An isoleucine on a helix offered a hydrophobic spot among largely polar neighbours on the target, bleomycin resistance protein. The binder was an 88-residue minibinder. Every structure and every verdict on binding below came from computation, and none was measured.

Target sequence: MVKFLGAVPVLTAVDVPANVSFWVDTLGFEKDFGDRDFAGVRRGDIRLHISRTEHQIVADNTSAWIEVTDPDALHEEWARAVSTDYADTSGPAMTPVGESPAGREFAVRDPAGNCVHFTAGE

Starting binder: MIKEISEEEYRKIIYANQANARFAYVPSPDDVDYLLSEVPEKDREEIIKVMKENGYESAFAAILENGDVLVVLIDEDDEPYFFIIKAN

Predicted structure:
Amino acid sequence: MVKFLGAVPVLTAVDVPANVSFWVDTLGFEKDFGDRDFAGVRRGDIRLHISRTEHQIVADNTSAWIEVTDPDALHEEWARAVSTDYADTSGPAMTPVGESPAGREFAVRDPAGNCVHFTAGE
Amino acid sequence: MIKEISEEEYRKIIYANQANARFAYVPSPDDVDYLLSEVPEKDREEIIKVMKENGYESAFAAILENGDVLVVLIDEDDEPYFFIIKAN
Repeated sequence: MVKFLGAVPVLTAVDVPANVSFWVDTLGFEKDFGDRDFAGVRRGDIRLHISRTEHQIVADNTSAWIEVTDPDALHEEWARAVSTDYADTSGPAMTPVGESPAGREFAVRDPAGNCVHFTAGE
Repeated sequence: MIKEISEEEYRKIIYANQANARFAYVPSPDDVDYLLSEVPEKDREEIIKVMKENGYESAFAAILENGDVLVVLIDEDDEPYFFIIKAN
């Protein structure tokens, strides 16, 4: 019987190395592999890919959802380094933790413009 | 009524709203009615008309929580043009 072990969201970036640096240095991921065109980062059992695009609008329209056991604790970890003013479009930011149909969640906009949700999972 | 906006204005609006937006990629004008069915018919007709009249091949659409629709129309050379349709 084939077991499905997970999924790997693909984010996009005009500047892949710069976006990798944010995920690694600010959000505490580790770089698995990568160059200027394609990279992988991971934290715990979650992997993400970051693919280069020539068109900023691709990143602006890219979203992903990641399940975490405790979105509130994660948000607290990141609040020291990531702006909580999501309306300030000059850089990376995150929303407050709030309620959604799937449970508690917040979203992070990375430097590339991707919107990644971190939602309570089981 | 569709209105052209600058890339700077588009990004300001999209970044402020992306956490609550619904995104769709529309590969051709023929897919507008199917993929943007929640957008009012008159606005879908206008998007189709603009795409066909100006040679736009595809679109990125973001339907914002307040009902506004951001549309990036892509031409044959992959150049983006930025538009907004206000809900009211």

All substitutions were in the binder. Each mutant was built from, and compared with, the incumbent, the best design up to that point.

## Mutant 1

Phe23 to Leu changed a first-strand residue that lay against target Asn61. Predicted binding was essentially unchanged. Leucine kept that contact, suggesting that the ring was dispensable, although binder Gln18 lost its hydrogen bond to target Tyr86.

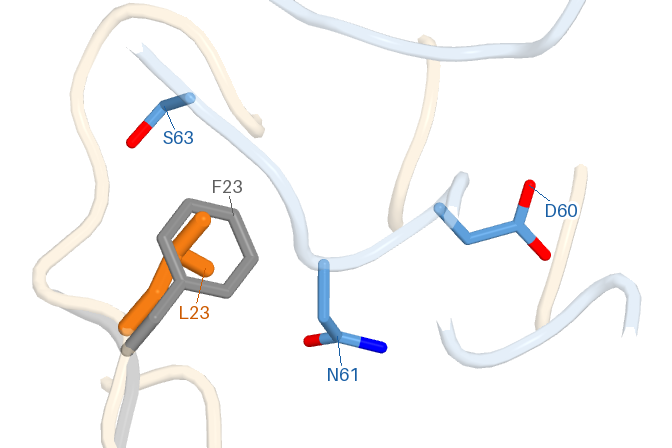
Phe23 to Leu, with the old side chain gray, the new one orange, and target Asp60, Asn61 and Ser63 blue. Throughout, dashed lines are the polar contacts of just the one model drawn; a bond that most other predictions lack is treated as absent in the text.

## Mutant 2

Ala61 to Ile enlarged a second-strand residue that only grazed target Asn61. The predicted effect was neutral. Isoleucine made the same marginal contact, and the starting design remained the incumbent.

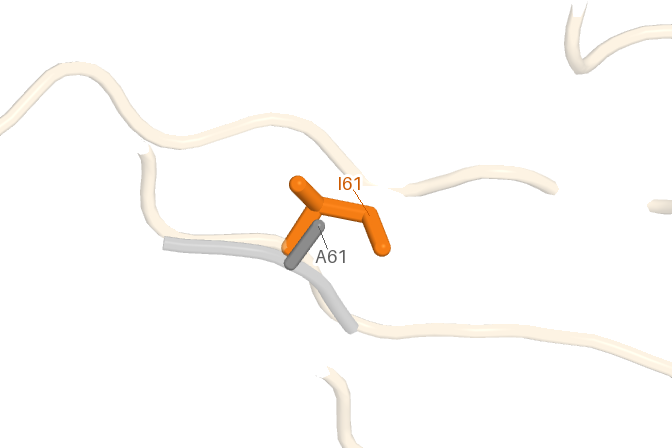
Ala61 to Ile, with no target residue near enough to draw.

## Mutant 3

Val72 to Ala came with Phe83 to Tyr. On the third strand, Val72 had rested against target Ile57; on the fourth, Phe83 had no lasting target contact. Predicted binding improved, and this became the incumbent. Ala72 still met target Ile57, now joined by binder Tyr10. The smaller side chain may have made room, but neither substitution was tested alone.

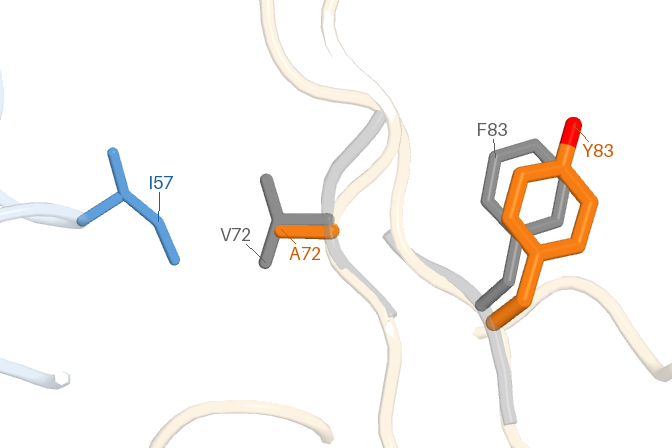
Val72 to Ala and Phe83 to Tyr, with target Ile57.

## Mutant 4

Glu7 to Asp altered a first-helix residue off the interface, while Phe82 to Ile replaced a fourth-strand ring touching target Ile57. The predicted effect was strongly negative. Ile82 hardly reached that residue, and a new contact from binder Pro80 apparently failed to compensate. Lost packing seemed the likelier cause, though Asp7 could have contributed.

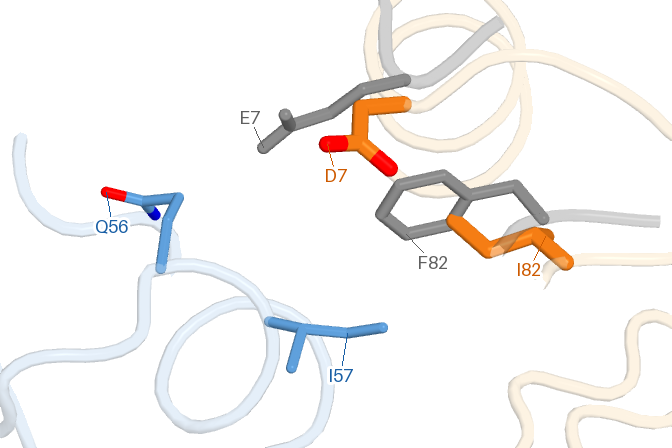
Phe82 to Ile and Glu7 to Asp, with target Gln56 and Ile57.

## Mutant 5

Arg11 to Leu replaced the first-helix residue that formed a salt bridge with target Asp60. Predicted binding was sharply reduced. Leucine merely brushed target Asp60 and Thr89, so the missing charge pair was the probable cause.

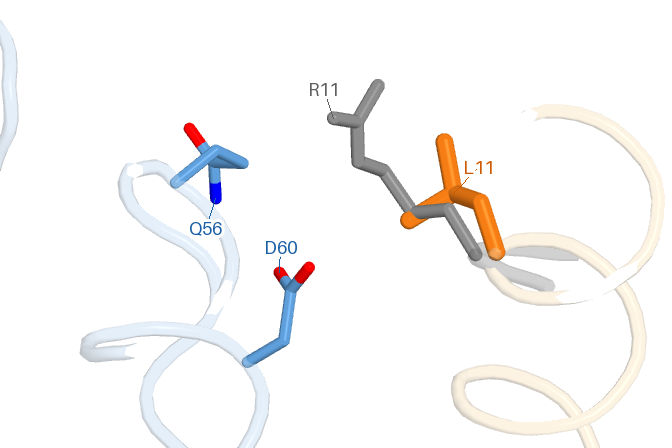
Arg11 to Leu, with target Gln56 and Asp60.

## Mutant 6

Tyr15 to Gln was paired with Phe60 to Leu. From the first helix, Tyr15 had hydrogen-bonded to target Gln56 and Asp60 and lain against Thr89, Arg109 and Gly113. From the second strand, binder Phe60 had covered target Ile57 and Asn61.

Predicted binding stayed about level, and the incumbent stood. Gln15 lost target Gln56 and Gly113 but kept the Asp60 hydrogen bond, while Leu60 preserved the ring's contacts. Both apparently did enough of the original work.

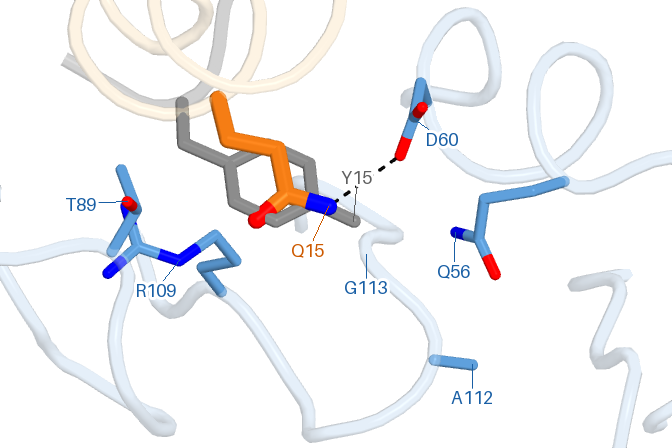
Tyr15 to Gln, with target Gln56, Asp60, Thr89 and Arg109.

## Mutant 7

Glu7 to Asn, off the interface, accompanied Ala19 to His, at a loop position resting on target Tyr86. A large reduction in predicted binding followed. His19 also reached target Thr95, while binder Tyr10 left target Ile57 and binder Ile74 met it. The bulkier histidine may have shifted the fit, although its effect was not isolated.

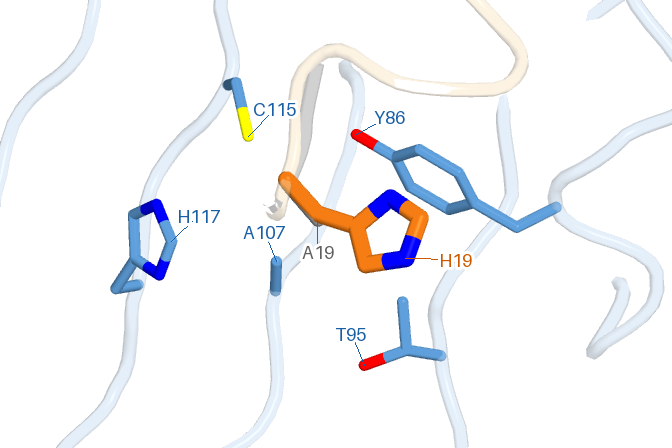
Ala19 to His, with target Tyr86, Thr95, Cys115 and His117.

## Mutant 8

Ala16 to Arg and Ala72 to Ile enlarged two small residues. Ala16, in the first helix, had skimmed target Tyr86 and Thr89, and Ala72 had touched target Ile57. The predicted effect was markedly negative. Arg16 found no firm partner, and although Ile72 still met target Ile57, binder Tyr10 no longer did. Crowding at either position was plausible.

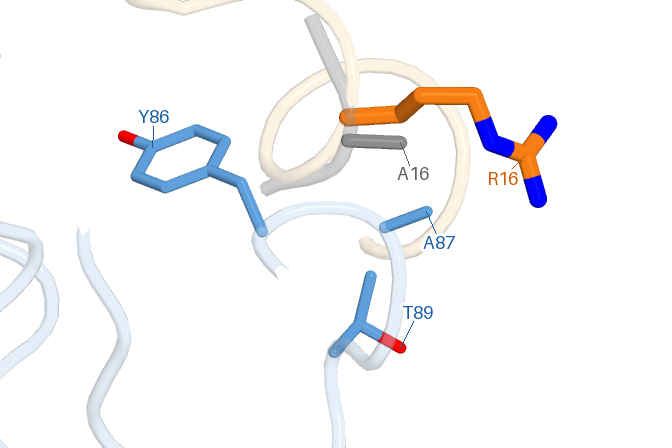
Ala16 to Arg, with target Tyr86, Ala87 and Thr89.

## Mutant 9

Tyr15 to Arg replaced the hydrogen-bond partner of target Gln56 and Asp60, and Ile74 to Phe changed a third-strand residue without steady target contact. Predicted binding was reduced. Arg15 formed a salt bridge with target Asp60, and Phe74 reached target Ile57. Those gains may have been outweighed by Arg15 lying near positively charged target Arg109, or by binder Gln18 losing its hydrogen bond to target Tyr86.

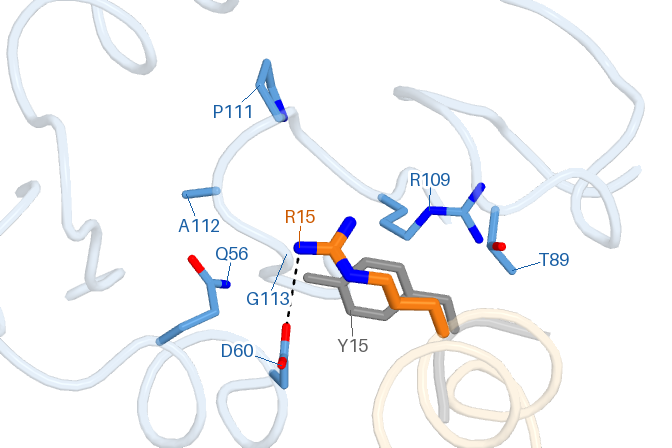
Tyr15 to Arg, with target Gln56, Asp60, Thr89 and Arg109.

## Mutant 10

Phe60 to Thr put a small polar residue where the ring had met target Ile57 and Asn61. Predicted binding was greatly reduced. The binder could not be placed reliably, leaving its contacts unknown. The earlier tolerance of leucine suggested that this position needed a sizeable hydrophobic side chain.

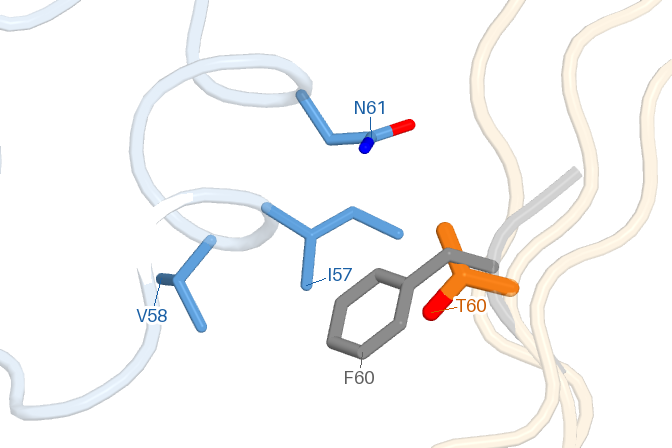
Phe60 to Thr, with target Ile57, Val58 and Asn61.

## Mutant 11

Gln18 to Ser shortened a loop residue that had touched target Tyr86, Arg109 and Cys115, hydrogen-bonding to Tyr86 and the Gly113 backbone. The predicted effect was strongly positive, making this the incumbent. Serine kept the Tyr86 hydrogen bond and Cys115 contact, and binder Phe23 gained target Ser63. A shorter polar side chain perhaps let the surfaces settle together more comfortably.

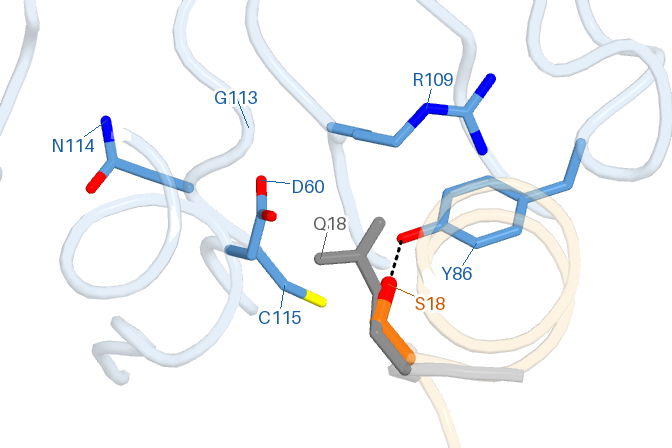
Gln18 to Ser, with target Tyr86, Arg109, Gly113 and Cys115.

## Mutant 12

Tyr15 to Arg returned, now with Asp43 to Phe. Tyr15 had still been hydrogen-bonded to target Gln56 and Asp60, while Asp43, in the binder's third helix, had no regular target partner. Predicted binding improved, and both substitutions were carried forward.

Arg15 lay against target Thr89 and Arg109, keeping a backbone hydrogen bond to the latter despite their like charges, but formed no salt bridge. Phe43 stayed off the interface. The contacts did not explain the gain, and both the background and the companion substitution differed from mutant 9.

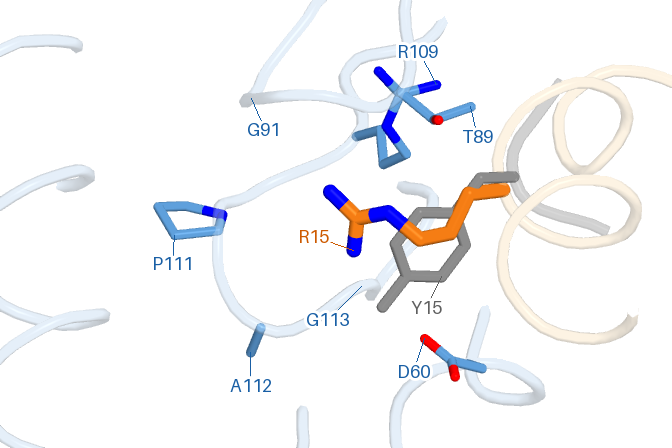
Tyr15 to Arg, with target Asp60, Thr89, Gly91 and Arg109.

## Mutant 13

Ala62 to Leu, at a second-strand position grazing target Asn61, was combined with Ala72 to Phe, against target Ile57. The pair reduced predicted binding severely. Both positions kept their partners, but binder Phe60 lost target Ile57, Val58 and Asn61. The added bulk probably pushed that ring away.

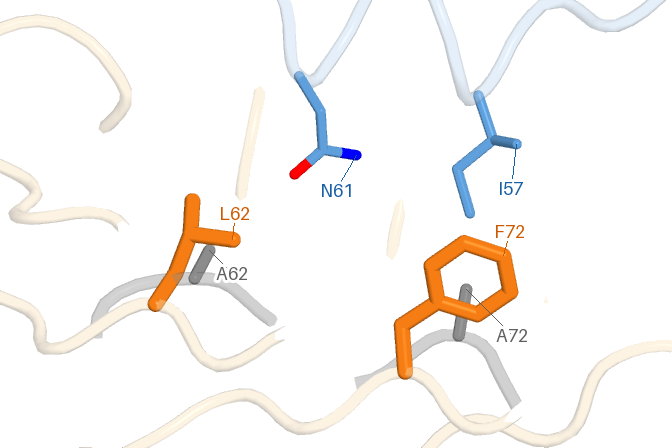
Ala72 to Phe and Ala62 to Leu, with target Ile57 and Asn61.

## Mutant 14

Lys12 to His changed a first-helix residue in slight contact with target Thr89. Predicted binding held steady, and the incumbent stayed. Histidine leaned on Thr89 and hydrogen-bonded to it, perhaps only replacing bonds to water.

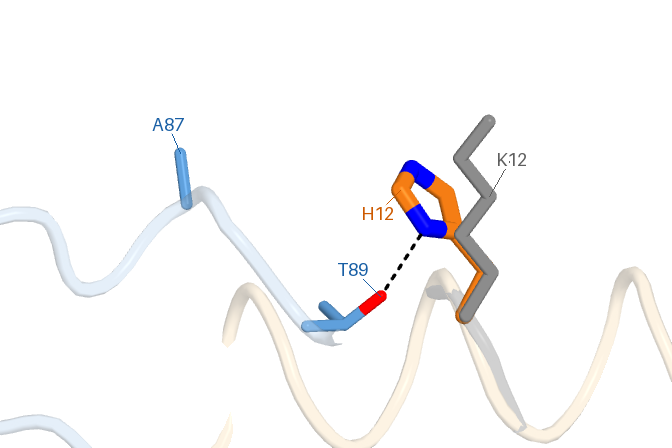
Lys12 to His, with target Ala87 and Thr89.

## Mutant 15

Arg11 to Tyr and Ser18 to Ile replaced, respectively, the salt-bridge partner of target Asp60 and the hydrogen-bond partner of target Tyr86. The predicted effect was large and negative. Tyr11 lay along target Gln56, Ile57 and Asp60 and hydrogen-bonded to the Ile57 backbone, while Ile18 retained only target Cys115. Both original polar links were gone, and either loss could have been responsible.

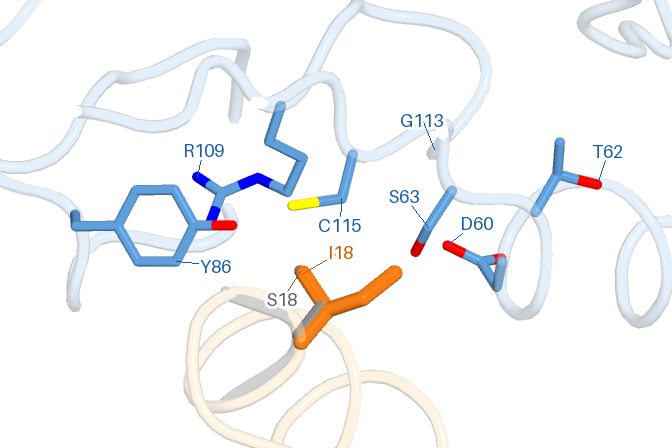
Ser18 to Ile, with target Tyr86, Arg109 and Cys115.

## Mutant 16

Lys12 to Asn altered the residue skimming target Thr89. Predicted binding was about the same, so lysine stayed. Asparagine hydrogen-bonded to Thr89 as histidine had, again suggesting that this bond added little.

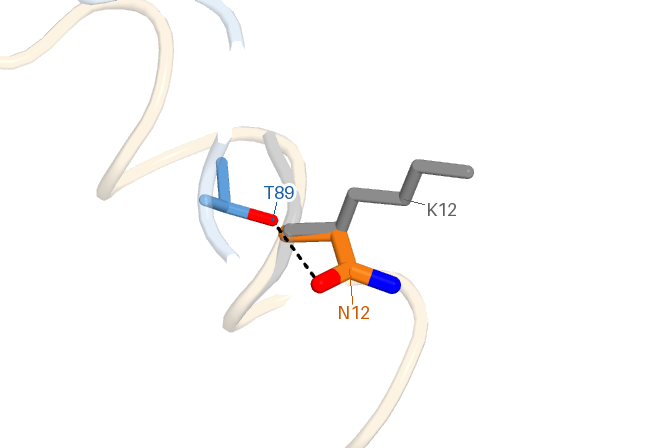
Lys12 to Asn, with target Thr89.

## Mutant 17

Ala16 to Asp placed a charge where alanine had lightly touched target Tyr86, Ala87, Thr89 and Arg109. The predicted effect was negative. Aspartate rested on target Ala87 without pairing with Arg109, so it may have shed water without compensation.

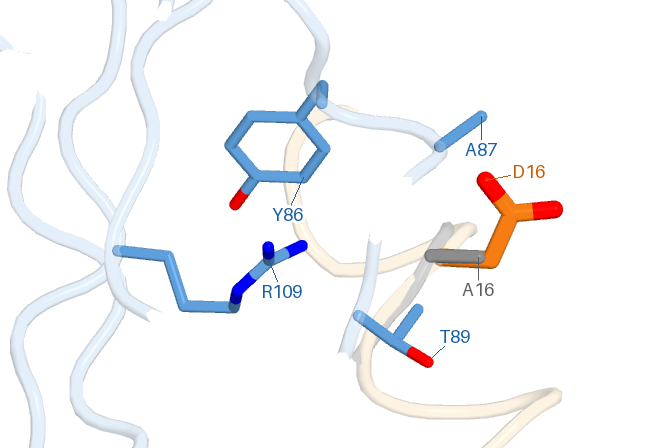
Ala16 to Asp, with target Tyr86, Ala87, Thr89 and Arg109.

## Mutant 18

Lys12 to Thr came with Asp78 to Tyr on the fourth strand; the old residues had grazed target Thr89 and His55, respectively. Predicted binding was effectively unchanged, and neither was kept. Thr12 remained marginal and Tyr78 settled against target His55, a gain possibly offset by binder Phe82 leaving target Ile57.

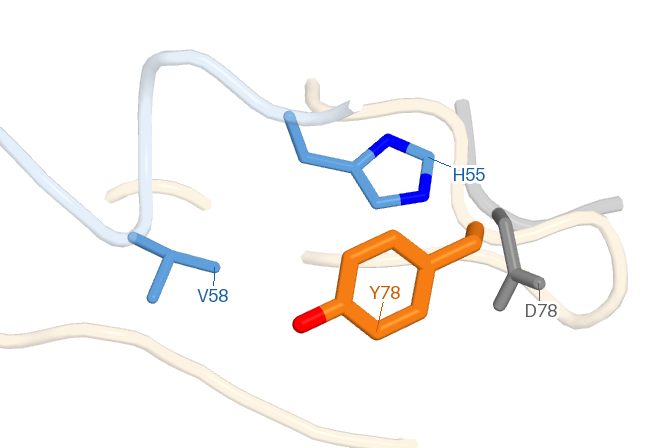
Asp78 to Tyr, with target His55 and Val58.

## The final incumbent

Mutant 12 was the best overall, with predicted binding much improved over the start. It carried Tyr15 to Arg, Gln18 to Ser, Asp43 to Phe, Val72 to Ala and Phe83 to Tyr.

Final binder: MIKEISEEEYRKIIRANSANARFAYVPSPDDVDYLLSEVPEKFREEIIKVMKENGYESAFAAILENGDVLVALIDEDDEPYFYIIKAN

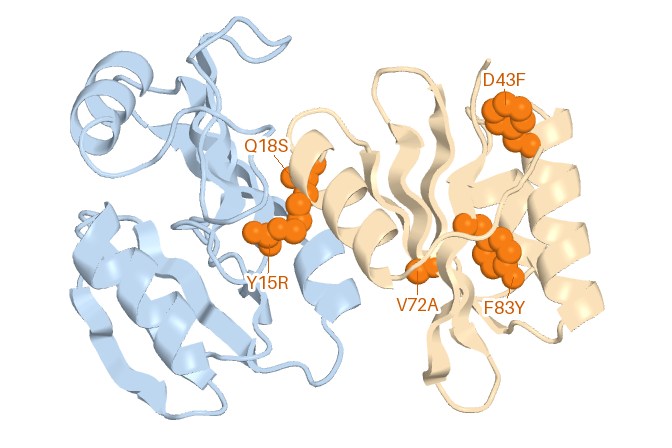
The final complex, with the target pale blue, the binder pale orange, and side chains differing from the start as orange spheres.

## What the target wanted

The predictions favored hydrophobic cover over target Ile57 and Asn61, with large side chains at binder positions 60 and 82 and, judging from paired substitutions, a small one at 72. They also favored binder Arg11 for its salt bridge to target Asp60, and a short polar residue at binder position 18 to hydrogen-bond with target Tyr86. Binder Tyr10, never varied, hydrogen-bonded to target Asn61. Binder position 15 kept its backbone bond to target Arg109 with every side chain tried, while positions 12, 23 and 61 tolerated change without benefit.

The predictions disfavored leucine at binder position 11, threonine at 60 and aspartate at 16. Less certainly, because those substitutions came in pairs, they argued against shrinking binder Phe82 or adding bulk at 16, 19, 62 or 72.